A tryptophan in one of the target's loops marks one side of the binding site, which also includes several histidines and a largely nonpolar patch of strand and loop residues. The target is a CENP-V/GFA domain-containing protein from Alphaproteobacteria, and the binder is a 73-residue minibinder. All structures and effects here come from computation, not experiment.

Target sequence: MPIFHAKCPCGALSLEVDGDPLHNHSCTCTRCQRASGSALSHNVWFREGDVRIVSGDYSTWFPQGESTPEVMKAFCRICGGGGFSKSGDYFPGSVVIAGGTFADPAFPAPDHVHWWNNRPHWIGLAEAIERHGEG

Starting binder: DIYKEVVRIIEVRDTSRDDGKSIVFYFIFNKNGRVLEIIVLYTEEKQREARKAMEKLAKELGISIEKRHLYHN

Co-folded model of the target and the binder:
Amino acid sequence: MPIFHAKCPCGALSLEVDGDPLHNHSCTCTRCQRASGSALSHNVWFREGDVRIVSGDYSTWFPQGESTPEVMKAFCRICGGGGFSKSGDYFPGSVVIAGGTFADPAFPAPDHVHWWNNRPHWIGLAEAIERHGEG
Amino acid sequence: DIYKEVVRIIEVRDTSRDDGKSIVFYFIFNKNGRVLEIIVLYTEEKQREARKAMEKLAKELGISIEKRHLYHN
């Protein structure tokens, strides 16, 4: 039985994950704020073999610039939502899924938040989440 | 022992962050291509310690550490 379900806002792109996260963190650096459109990103890493695309086609974007090896960012072709990333060279054997796409109050919390000093002045997080001011 | 199954170690250094500081990842694989563990190091001190441990492990296994550099993500 799958452990976790992730969906884009329109429901057309859906993923199932049968396995625990390899790494679960948030980031408040300004780059992650721009990429997420939010006060923080939530990045959940899974083993690639534990992740299945149940339905939907996705569009891809490769960050502009001279990044080598490439990182592929994927989002729903219909609504633009949802999000996962793959990189055979940089994140080998892994898929990174945006934690908000699980939309589950019981979804495991991040262990760490990074670049906490760059956070919008108005946010806070649960005390159990380890804060890294820089890094 | 998880280390007896290790056949491949990949080091990814990420210097794409706002302040130019590095994050280092180690991806540790078994013979079936499955990731056994990811180790993430956010400070220079921890990165130095992990590098020593990974270099020792690679030597014991007779493998080299594959290195990648991510500078835009």

Each variant makes one edit to the binder and is compared with the template, the best design up to that point.

## Variant 1: I38N

I38N brings a large decline in predicted affinity. In the template, this third-strand isoleucine rests against target L22 and W45, whereas with asparagine the binder cannot be placed reliably. A polar amide probably suits that nonpolar surface poorly.

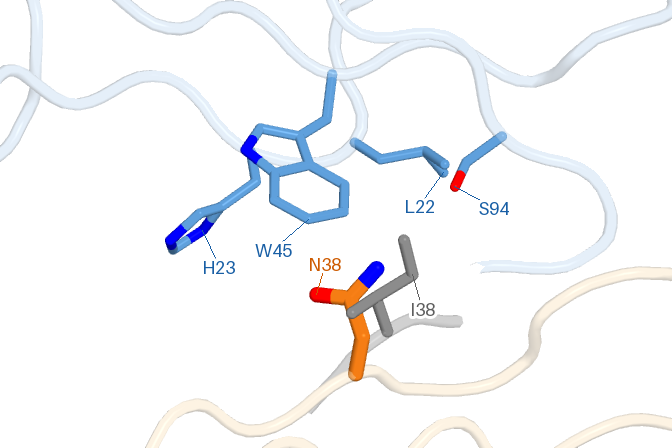
I38N near target L22, H23 and W45, with the old side chain in gray, the new one in orange and target residues in blue. In every panel, a dashed line is a polar contact in that particular model; a bond that most other predictions lack is treated as absent in the text.

## Variant 2: N73Y

The computed effect of N73Y on binding is essentially null. The terminal asparagine only grazes target R31, while tyrosine lies against both R31 and P63. These and other added contacts bring no clear benefit, so the template stands.

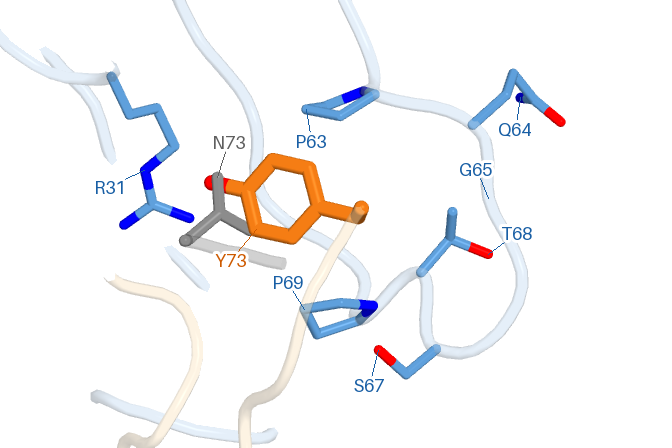
N73Y near target R31 and P63, with the old binder overlaid on the new pose.

## Variant 3: I38R

I38R sharply reduces predicted binding. Like asparagine, arginine yields no dependable model of the complex. Its length and charge are plausibly hard to accommodate where isoleucine meets target L22 and W45.

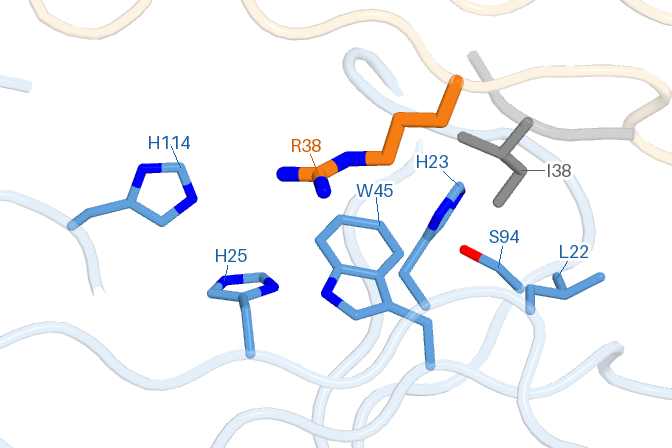
I38R with target L22, H23, H25 and W45.

## Variant 4: D19F

D19F is expected to be a far better binder, and it becomes the template. The original loop aspartate touches target W115 but sits close to the like charge of target E134. Phenylalanine contacts both, suggesting that it relieves repulsion while offering the tryptophan a broad nonpolar face. Neighboring contacts rearrange, with binder S16 reaching W115 as binder R17 leaves it.

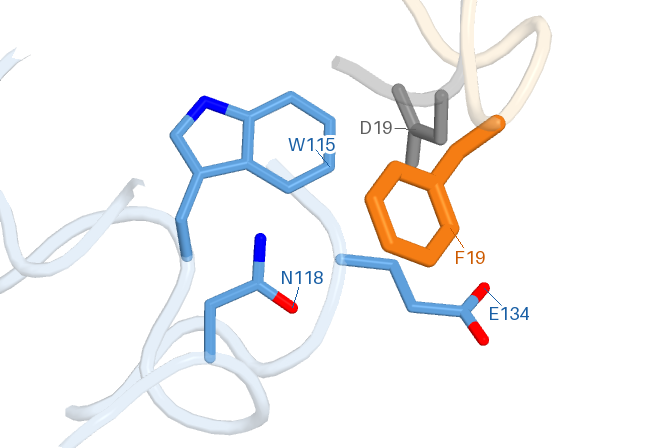
D19F beside target W115, N118 and E134.

## Variant 5: S16I

In silico, the affinity of S16I falls far below that of the template. Both side chains contact target W115 from the first strand, but binder F19 loses target E134, binder Y42 loses target H112, and binder R68 loses its hydrogen bond to the target G88 backbone. The bulkier, branched residue may disturb how the binder sits.

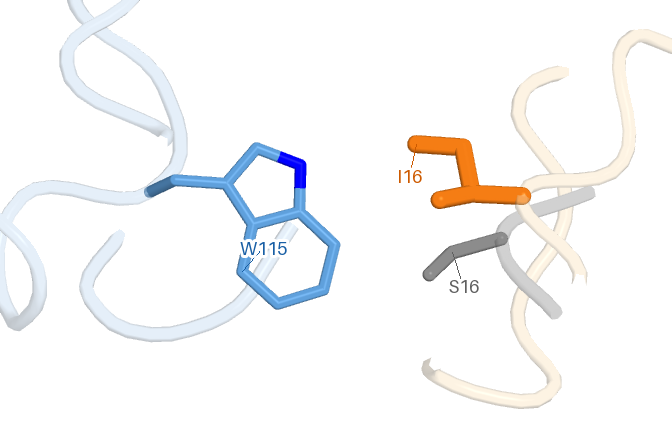
S16I beside target W115.

## Variant 6: V35S

Predicted affinity declines steeply with V35S. The loop valine nestles against target L22 and G93 and makes a backbone hydrogen bond to target R47, whereas serine keeps no consistent contact. The binder shifts, and its S16 and F19 both leave target W115. Valine thus appears to anchor the binder's orientation.

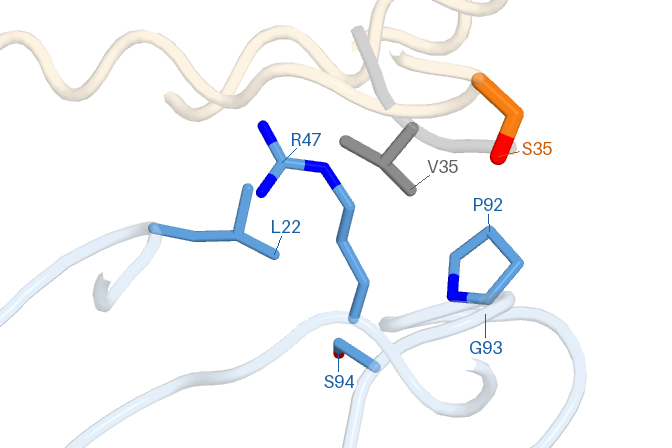
V35S with target L22, R47 and G93.

## Variant 7: Y71T

The modelled effect of Y71T on binding is unfavorable. This fourth-strand tyrosine only brushes target S67 and T68, and threonine is similarly marginal at T68 and P69, so local contacts explain little. The cost may be indirect: amid other rearrangements, binder F19 and I23 part from target E134 and G135, respectively.

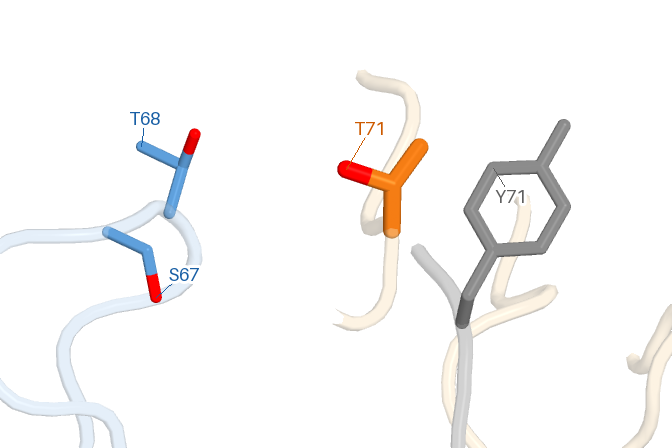
Y71T near target S67 and T68.

## Variant 8: I23D

I23D weakens predicted binding. The second-strand isoleucine lies against target G135, which aspartate scarcely reaches. A new salt bridge between binder K21 and target E134 apparently does not make up for trading a nonpolar contact for a carboxylate near the target's acidic end.

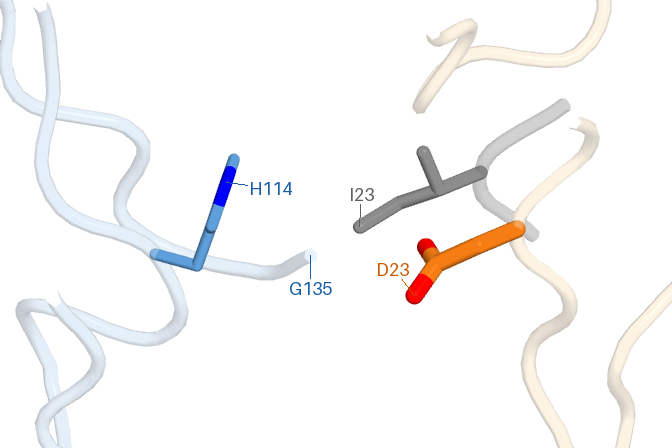
I23D with target H114 and G135.

## Variant 9: I38V

I38V is predicted to be a better binder and is carried forward. Valine keeps the isoleucine's contact with target L22, while binder V12 gains target Y90 and binder H72 gains target W115. Taken with the asparagine and arginine variants, this suggests a nonpolar site where a slightly smaller side chain lets the binder settle more favorably.

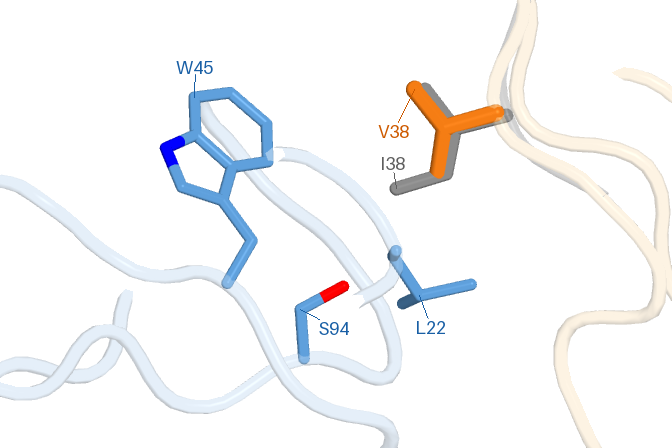
I38V with target L22, W45 and S94.

## Variant 10: D14Q

The computed affinity of D14Q is on par with the template, which is retained. Aspartate and glutamine both touch and hydrogen-bond to target Y90 from the first strand, so a negative charge seems unnecessary for this interaction.

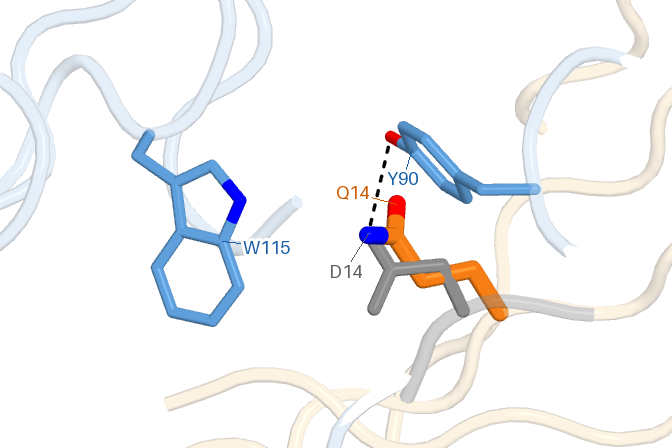
D14Q near target Y90 and W115.

## Variant 11: I23Q

I23Q shows a decline in predicted affinity. In the current template, isoleucine spans target H114, W115 and G135. Glutamine hydrogen-bonds to H114 but gives up the other two, and binder H72 also loses W115. As with aspartate, a polar group seems a poor substitute for nonpolar coverage here.

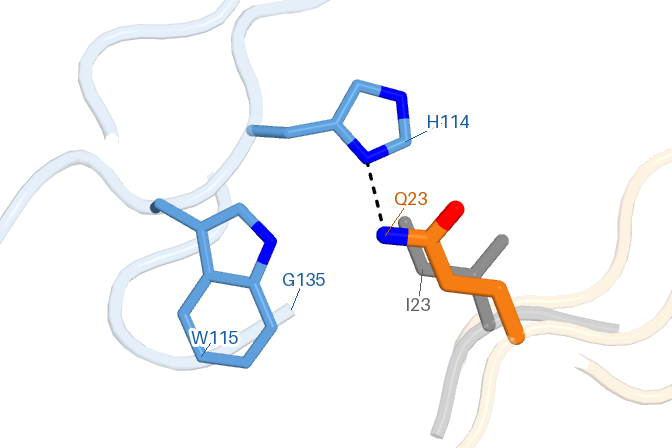
I23Q with target H114, W115 and G135.

## Variant 12: Y42D

The predicted effect of Y42D on binding is unfavorable. The loop tyrosine contacts target H112, H114 and H132 and hydrogen-bonds to H114. Aspartate instead bonds to H132 and touches target G135, leaving the other two histidines. It probably lacks the reach and flat surface needed to engage the whole cluster.

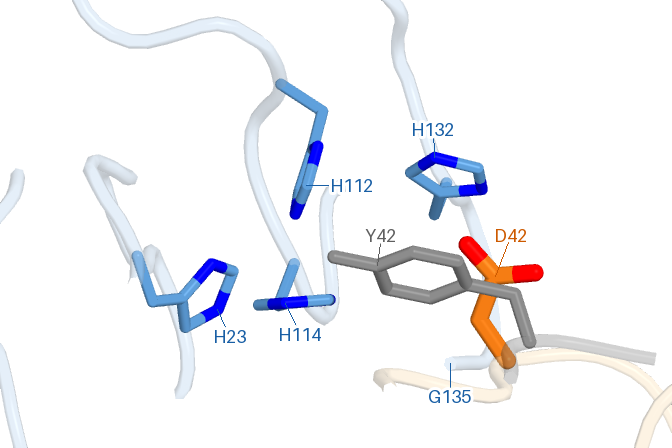
Y42D among target H112, H114, H132 and G135.

## Variant 13: F19Y

F19Y leaves predicted binding about as it was, and phenylalanine stays. Tyrosine preserves the contacts with target W115, N118 and E134, adding a hydrogen bond to N118 while losing target N117. The shared aromatic ring appears to matter more than the hydroxyl.

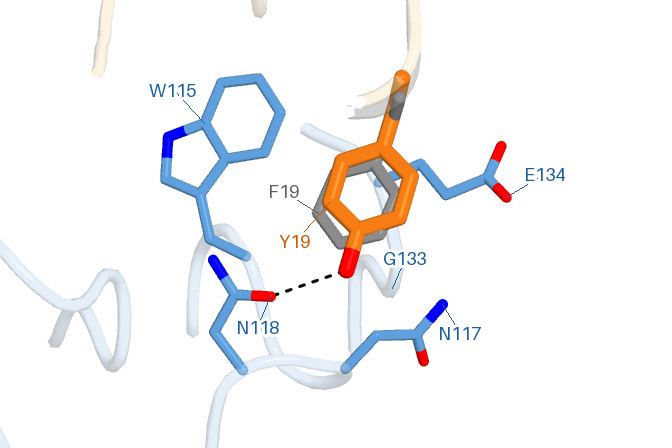
F19Y beside target W115, N117, N118 and E134.

## Variant 14: I28L

I28L is expected to bind better and joins the template. Neither side chain makes lasting contact with the target from this second-strand position, although binder F25 gains target Y90 and binder L70 gains target D89. Altered packing within the binder might be responsible, but no direct contact explains the result.

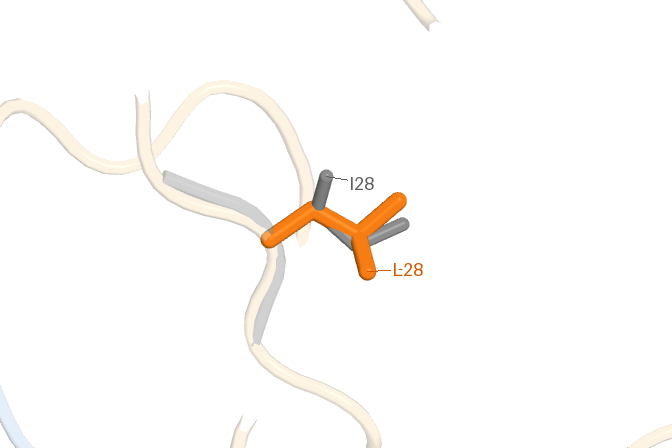
I28L, with no target residue near enough to be drawn.

## Variant 15: R17L

In silico, the affinity of R17L drops far below that of the template. The loop arginine hydrogen-bonds to target S67, while leucine finds no stable partner. Binder D18 also loses its hydrogen bond to target N118, and binder F19 withdraws from target N117 and N118. The long, polar arginine may help hold this whole loop in place.

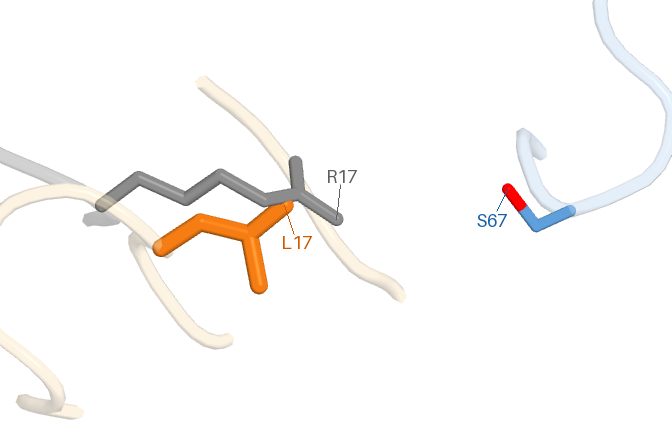
R17L near target S67.

## Variant 16: F27A

Modelled affinity declines with F27A. The second-strand phenylalanine covers target W45, F91 and P92, of which alanine retains only F91. Binder F25 and F29 also pick up F91, but binder D14 and R17 lose their respective hydrogen bonds to target Y90 and S67. A methyl group is probably too small to cover this patch.

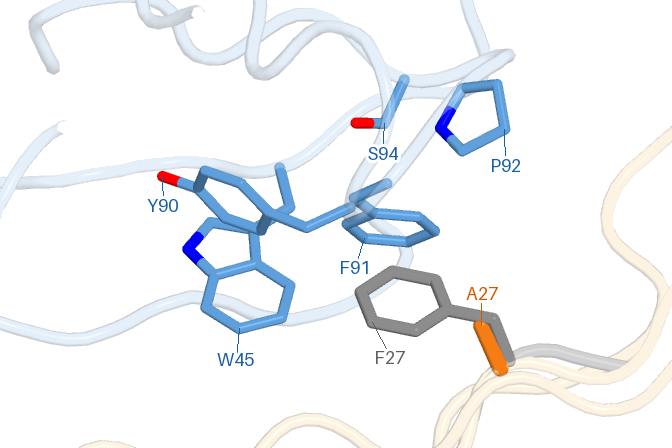
F27A with target W45, Y90, F91 and P92.

## Final design and target preferences

The best design carries D19F, I38V and I28L. It ranks far above the starting binder, and its interface is predicted with confidence.

Final binder: DIYKEVVRIIEVRDTSRDFGKSIVFYFLFNKNGRVLEVIVLYTEEKQREARKAMEKLAKELGISIEKRHLYHN

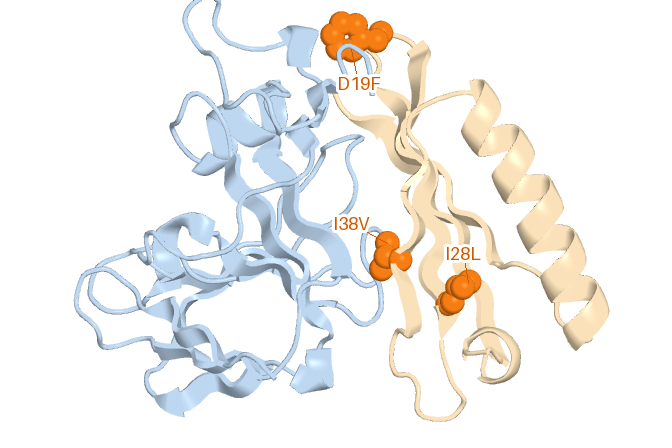
The final complex, with the target in pale blue, the binder in pale orange and side chains that differ from the start as orange spheres.

The predictions favor a binder that covers two regions of the target. Around target L22, W45, F91 and P92, they prefer compact nonpolar side chains at binder positions 35 and 38, with valine the best tried at each, and a large ring at 27. Around target W115 and the histidines, they prefer phenylalanine or tyrosine at binder position 19, nonpolar isoleucine at 23 and tyrosine at 42. A small residue at 16 and a hydrogen-bonding arginine at 17 appear to support that second region. Binder L28 and Y71 are also favored, for less evident reasons, while positions 14 and 73 tolerate the alternatives tried.

The predictions disfavor polar side chains at binder positions 23, 35 and 38, aspartate at 19 beside target E134, added bulk at 16, leucine at 17, and loss of the rings at 27 and 42. Matching each side chain's size and polarity to the local surface appears to count for more than simply adding a contact or hydrogen bond.